# A nanobody against a single-stranded DNA-binding protein

The target is the single-stranded DNA-binding protein from Thermoleophilia, possibly one domain of it: MSTSGPAVNSITLVGHLTSDPVLRNLQDGRSVCDMRLAVNDPRDQPPLYIDVATFGASAEACAKYLAKGRQIAVTGRLLYREWEADDGTRRSKHQVVGRVRFGARPDDAGQPADTEQPAESESEVEAF

The starting nanobody, numbered sequentially along its chain, is: EVQLVESGGGLVQAGGSLRLSCVASGIISDDDLLAWYRQPPGNERDWVATIYRSTIDYADSVKGRFTVSRDNAKNTLYLQMNSLEPEDTATYYCWDLEDQIWGQGTLVTVSS

Predicted structure:
Amino acid sequence: MSTSGPAVNSITLVGHLTSDPVLRNLQDGRSVCDMRLAVNDPRDQPPLYIDVATFGASAEACAKYLAKGRQIAVTGRLLYREWEADDGTRRSKHQVVGRVRFGARPDDAGQPADTEQPAESESEVEAF
Amino acid sequence: EVQLVESGGGLVQAGGSLRLSCVASGIISDDDLLAWYRQPPGNERDWVATIYRSTIDYADSVKGRFTVSRDNAKNTLYLQMNSLEPEDTATYYCWDLEDQIWGQGTLVTVSS
Repeated sequence: MSTSGPAVNSITLVGHLTSDPVLRNLQDGRSVCDMRLAVNDPRDQPPLYIDVATFGASAEACAKYLAKGRQIAVTGRLLYREWEADDGTRRSKHQVVGRVRFGARPDDAGQPADTEQPAESESEVEAF
Repeated sequence: EVQLVESGGGLVQAGGSLRLSCVASGIISDDDLLAWYRQPPGNERDWVATIYRSTIDYADSVKGRFTVSRDNAKNTLYLQMNSLEPEDTATYYCWDLEDQIWGQGTLVTVSS
């Protein structure tokens, strides 16, 4: 008979989406948004790639407003899942479930804040 | 902690108008994604509209009749509802993506 002790499962990541988010519904009608995040390594190692999911109104917002390349921050829990595929092979993945905050858009990141030119920077972008 | 408080609901005849307000206890800005949802009696909560930066989107059922706006100086999100129909009867909620919180809701009843 097992006893439980204290546990902490908390993860915070900032990275960029590797593909467009995918919205789907669970059997109980709740929305889920599946995303895949690339988190760059500051020592030029290969990026961390991790699946991310969020639910409900957050899922709907993510699916509507995010796209490949967009930066997000996620705070949540790291989950481990196992299942048997139709061919009988055992599969597993890690997934972060949590809250999502939208980060800078790729085109926003392309505008340098160089040399403090007063009030010029975004005028042509806003004409859109 | 951040709180959202909706107000402005009430009883109105079909064809009428109402303006709902949602006041946030914290600072809101254009980078915050805010939304209106509604829950008709006995039904699930449905998306109504979202405002994020310069983008405002509406559910097809309210497009052309409802208008979302925000006043960041007052930390307030608005929903102007015109040409109301009995099908618009619901409790209306505002929602904030960053904190993933809901307000308490404000009831709108549209009589025929």

All structures and binding outcomes here are computational predictions, and none has been measured.

1. Predicted binding by the W95→H variant trails far behind that of the running best, the starting design. The binder's W95, in CDR3, lies against A57 and S58 on a target helix. Such small residues leave room for a broad indole ring, and the smaller, more polar histidine probably covers them poorly. The variant cannot be placed reliably on the target, and W95 stays.

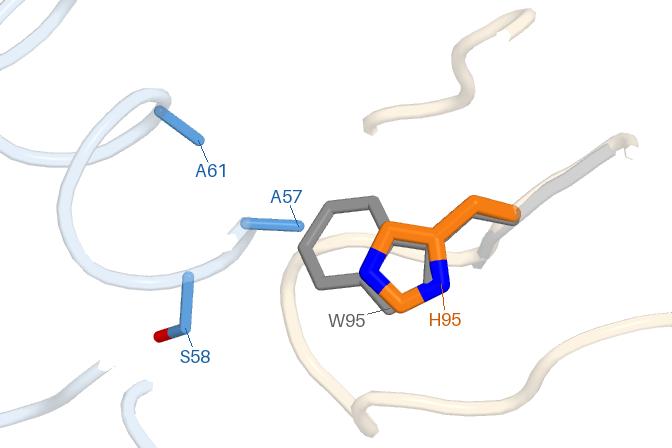
W95→H is laid onto the earlier design's pose beside target A57, S58 and A61, with the old side chain gray, the new one orange and the target's residues blue. Each close-up shows one of several predicted models, with close polar atoms joined by dashes; a bond that most other predictions lack is treated as absent in the text.

2. Consider T50→F, D57→W and E98→Y, which together are predicted to worsen binding greatly. In CDR2, the binder's T50 touches target Y65, while D57 rests against target K64 and Y65 and hydrogen-bonds to the latter. In CDR3, E98 forms a salt bridge with target R101. Three aromatic rings add bulk and remove two negative charges, but with no dependable model of the complex, the loss cannot be traced to any one. All are discarded.

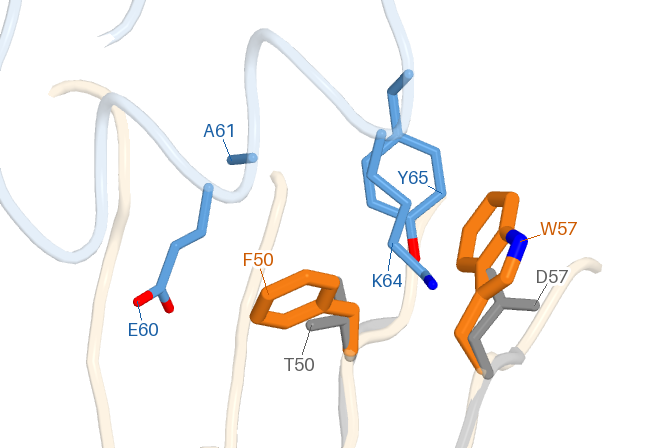
D57→W and T50→F are laid onto the earlier design's pose near target E60, A61, K64 and Y65.

3. When you put L97→I into the binder, predicted affinity for the target falls steeply. The CDR3 leucine sits against target S58 and F102, whereas the variant finds no convincing binding position. Isoleucine is equally large and similarly hydrophobic, but it branches closer to the backbone. Shape therefore seems to matter here, and the leucine remains.

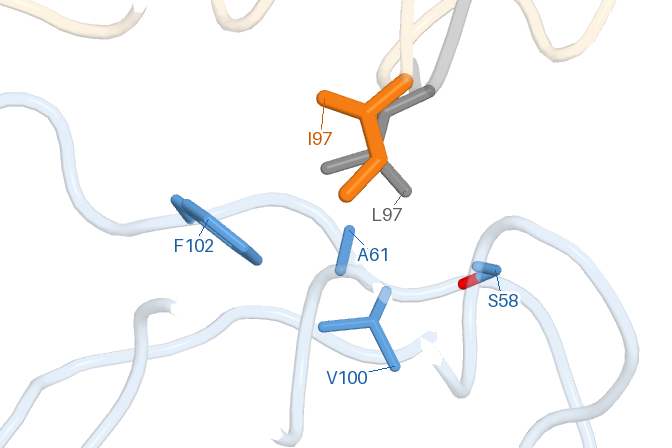
L97→I is shown with target S58, A61, V100 and F102.

4. For E98→Q, the predicted effect on binding is about neutral. The binder's glutamine still lies along target R101 and replaces the salt bridge with a hydrogen bond. Elsewhere, binder R53 comes into contact with target R105. A neutral polar partner appears to serve R101 about as well as a charged one, but it offers no advantage, so E98 is retained.

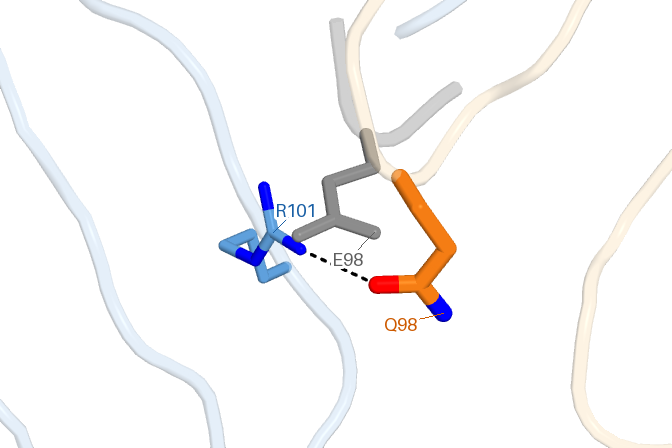
E98→Q is shown with target R101.

5. Binding by the variant with L33→Y, D57→T and L97→F is predicted to fall far short of the running best. The binder's L33, in CDR1, meets target A61, Y65 and F102, a largely hydrophobic patch that suits leucine. Rings at 33 and 97 could crowd F102, which both leucines touch, and threonine removes the carboxylate near target K64. The variant's placement is too uncertain to test these ideas, and it is dropped.

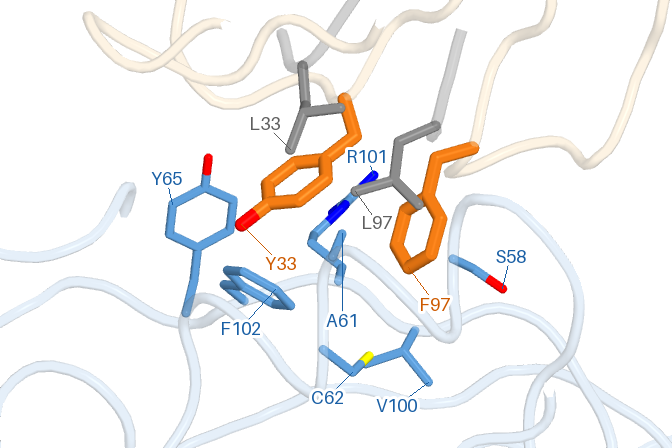
L97→F and L33→Y are shown with target S58, A61, C62, Y65, V100, R101 and F102.

6. Consider Y52→K, R53→K and D99→L, a combination expected to weaken binding severely. The binder's Y52, in CDR2, contacts target Y65 and F102 and hydrogen-bonds to target R70. Its neighbor R53 lies near the like charges of target R70 and R105, and D99 in CDR3 makes a backbone hydrogen bond to target R99. The changes remove a ring and make the binder more positive opposite an arginine-rich surface. Either could hurt, but no reliable complex emerges, and none is kept.

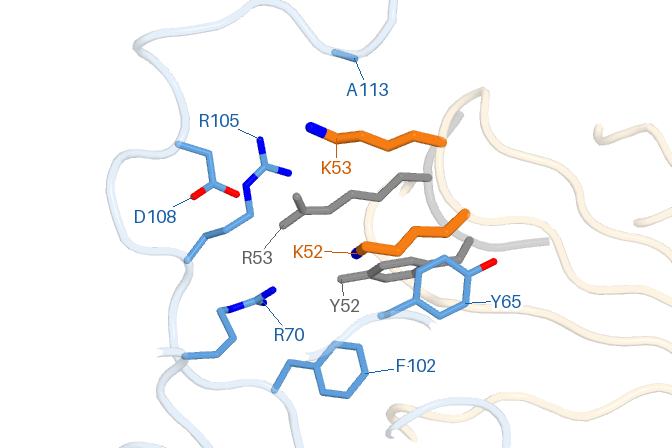
Y52→K and R53→K are shown with target Y65, R70, F102, R105, D108 and A113.

7. With L33→P, T50→I and L97→F in the binder, computed affinity drops sharply. The original residues all touch target Y65 or F102. Proline shortens the reach of position 33 and constrains its backbone, while isoleucine and phenylalanine add volume at 50 and 97. Hydrophobic character alone is evidently not enough, though the variant's uncertain placement leaves the cause open. The running best is unchanged.

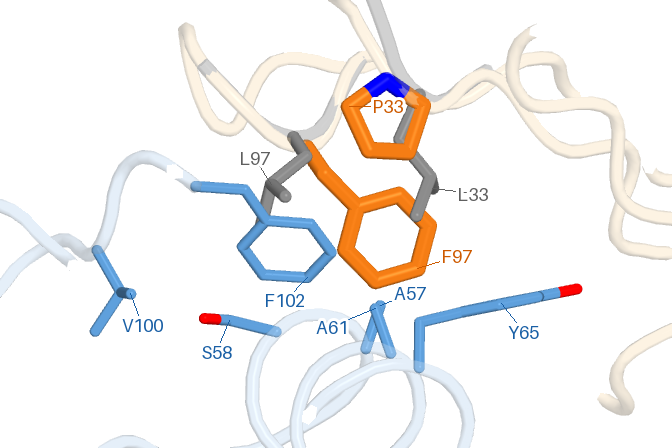
L97→F and L33→P are laid onto the earlier design's pose near target A57, S58, A61, Y65, V100 and F102.

8. The set L33→N, D57→S and E98→W is predicted to be strongly unfavorable. Asparagine brings a polar amide to the binder position facing target A61, Y65 and F102. Serine and tryptophan remove the acids next to target K64 and R101. The model yields no trustworthy arrangement of the two proteins, so these possible costs cannot be separated, and the set is rejected.

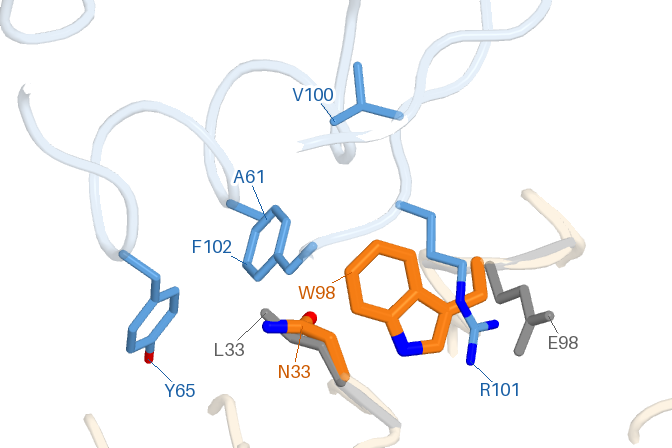
E98→W and L33→N are laid onto the earlier design's pose near target A61, Y65, V100, R101 and F102.

9. Modelled binding by the Y52→S variant is much weaker than that of the running best. Serine keeps a hydroxyl but lacks the ring that lies against target Y65 and F102, and it is probably too short to reach target R70. No well-defined complex is predicted. This single change suggests that the binder depends on the size and reach of Y52, which stays.

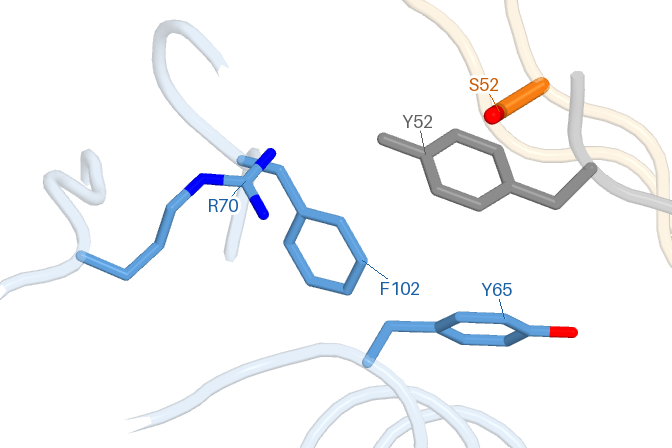
Y52→S is shown with target Y65, R70 and F102.

10. Consider T55→A, which is predicted to leave binding much as it is. The binder's threonine, in CDR2, only grazes target Y65, and alanine does the same. The hydroxyl and methyl groups that are removed apparently contribute little at this edge of the interface. The change is not carried forward.

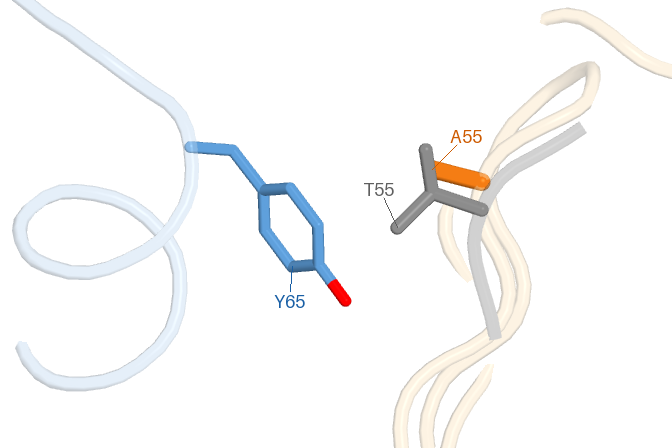
T55→A is shown with target Y65.

11. When you put R53→K alone into the binder, predicted affinity holds roughly steady. The arginine lies close to target R70 and R105, whereas the lysine makes no consistent contact with the target. Lysine still carries a positive charge, so any longer-range repulsion may persist. The running best keeps R53.

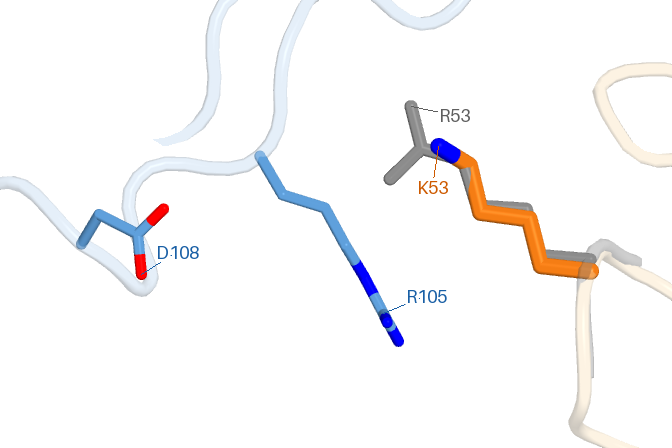
R53→K is shown with target R105 and D108.

12. In combination, W95→L, E98→W and Q100→L are computed to be highly unfavorable. These CDR3 changes remove the indole over target A57 and S58, the salt bridge to target R101, and the amide of binder Q100, which hydrogen-bonds to target S58 and rests against target R99. The variant has no credible binding position and is set aside. The result agrees with the earlier sensitivity of W95 but does not isolate it.

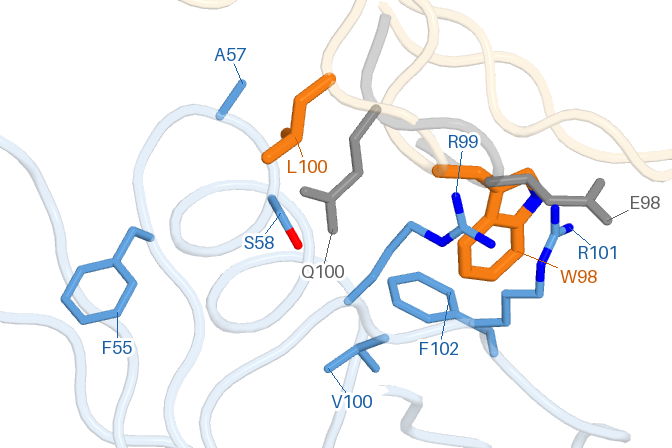
Q100→L and E98→W are shown with target F55, A57, S58, R99, V100, R101 and F102.

13. Predicted binding by the R53→G variant surpasses that of the running best. Glycine removes the binder's positive side chain from the vicinity of target R70 and R105, leaving only a glancing contact with R105. Relief of repulsion is a plausible reason, and it fits the lack of gain with lysine, which keeps the charge. Glycine's backbone freedom may also help the loop settle. This variant becomes the running best.

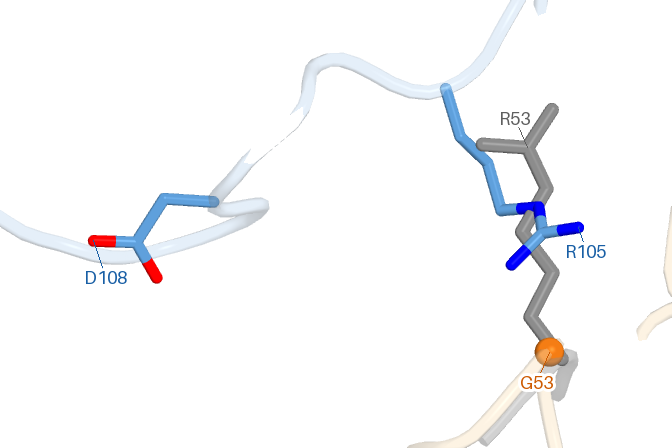
R53→G is shown with target R105 and D108.

14. Consider T55→K, I56→L and L97→Q, which together are predicted to improve binding. The binder's K55 rests against target Y65, which threonine only brushed, while position 56 makes no lasting contact before or after. Q97 preserves the contact with target F102 and hydrogen-bonds to target S58 and the backbone of target V100. Binder Q100 also gains a hydrogen bond to that backbone. Glutamine, unlike isoleucine, is unbranched near the main chain, and its amide may suit the polar groups bordering F102. No change can be credited alone, and all three enter the running best.

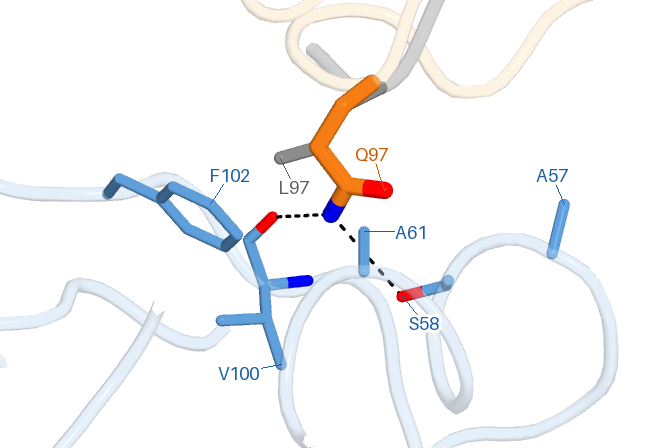
L97→Q is shown with target A57, S58, A61, V100 and F102.

15. When you put Q100→D into the binder, predicted affinity rises. The aspartate stays against target R99 but gives up glutamine's hydrogen bonds to target S58 and the V100 backbone, so the direct contacts do not explain the gain. A negative charge near target R99 and R101 may provide general attraction, although no salt bridge from D100 is seen. The change joins the running best.

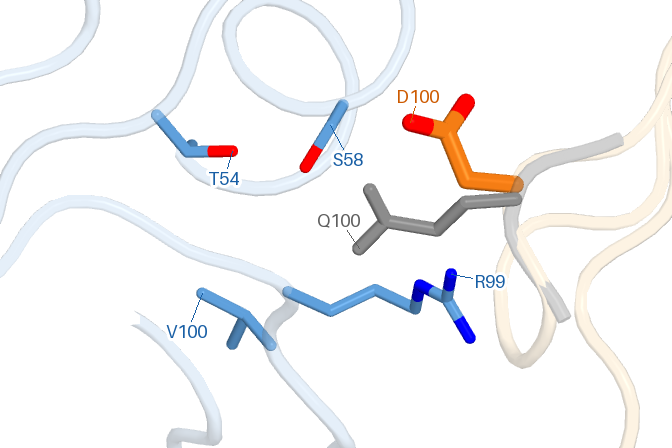
Q100→D is shown with target T54, S58, R99 and V100.

16. For Y52→H, the prediction is strongly unfavorable. In the running best, the binder's tyrosine lies against target Y65, F102 and R105 and hydrogen-bonds to target R70. Histidine only skims the first three and loses the hydrogen bond. Binder E98 gains a backbone hydrogen bond to target R101 and binder D99 a salt bridge to it, but these do not compensate. As with serine, the shorter side chain seems unable to span the site, and Y52 stays.

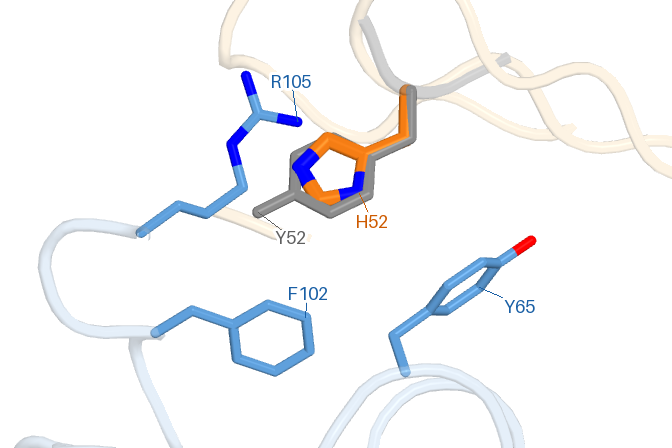
Y52→H is shown with target Y65, F102 and R105, with the old binder laid onto the new pose.

17. Binding by the D57→Y variant is predicted to lag far behind the running best. The binder's new tyrosine touches target Y65 but loses aspartate's hydrogen bond to it and the contact with target K64. The binder shifts on the target, with its T50 gaining a hydrogen bond to Y65 and its K55 losing contact there. Added bulk and lost charge may both contribute, and the change is rejected.

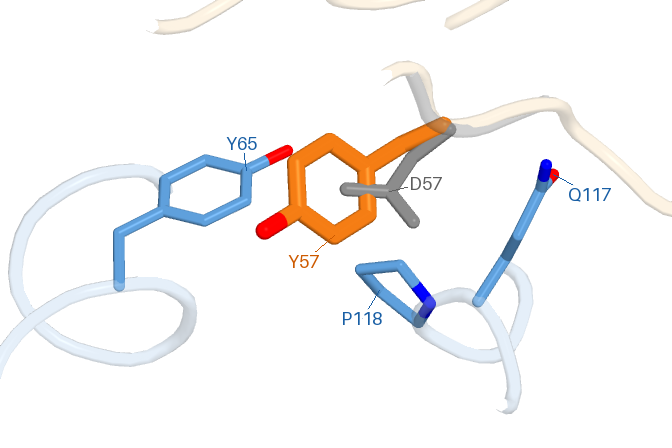
D57→Y is shown with target Y65, Q117 and P118, with the old binder laid onto the new pose.

18. Consider D57→S, which is expected to worsen binding, though less severely than tyrosine. The binder's serine keeps a hydrogen bond to target Y65 but no longer lies snugly against K64 and Y65. The binder again shifts, and its D99 gains a salt bridge to target R101. Together, the two variants suggest that the hydrogen bond is only part of aspartate's value, with fit and negative charge near K64 supplying more. D57 is retained.

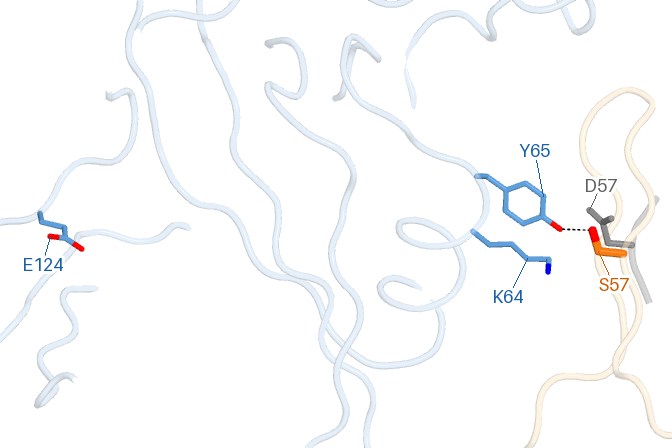
D57→S is shown with target K64, Y65 and E124.

The best design overall is that of variant 15, which carries R53→G, T55→K, I56→L, L97→Q and Q100→D. Its interface is modelled with confidence, and it is predicted to bind far better than the starting design. Its sequence is: EVQLVESGGGLVQAGGSLRLSCVASGIISDDDLLAWYRQPPGNERDWVATIYGSKLDYADSVKGRFTVSRDNAKNTLYLQMNSLEPEDTATYYCWDQEDDIWGQGTLVTVSS

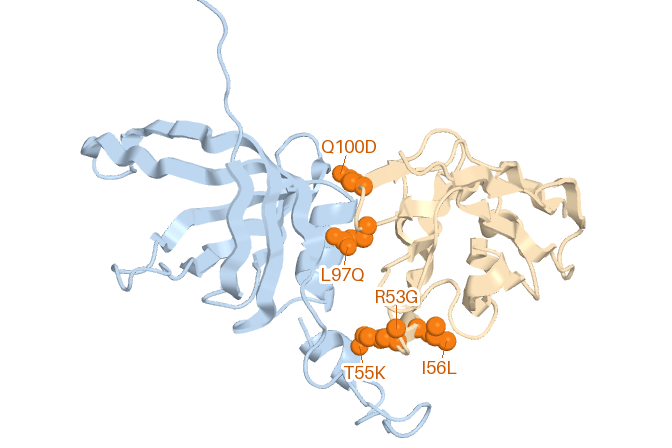
The whole final complex is shown with the target pale blue, the binder pale orange and the side chains that differ from the start as orange spheres.

The predictions favor a binder that closely fits the target helix running from A57 to Y65, together with the nearby F102. Binder W95 supplies a broad ring over target A57, S58 and A61, and Y52 supplies an aromatic side chain long enough to meet target Y65 and F102 and hydrogen-bond to R70. A compact acid at binder position 57 suits target K64 and Y65. Binder L33 and T50, changed only in combinations, add close contacts, and framework residues Y37, W47 and W102 line the helix.

Around this core, the predictions favor neutral or acidic side chains facing the target's arginines: glycine at binder position 53, glutamate or glutamine at 98, and aspartate at 100. Binder D31 also forms a salt bridge with target R105 in the final model. Glutamine at 97, reaching the target V100 backbone, and lysine at 55, lying against target Y65, are favored as part of a set with L56. The features to avoid, on these predictions, are smaller side chains at binder positions 52 and 95, isoleucine at 97, a bulky ring or loss of the acid at 57, and positive charge at 53 beside target R70 and R105.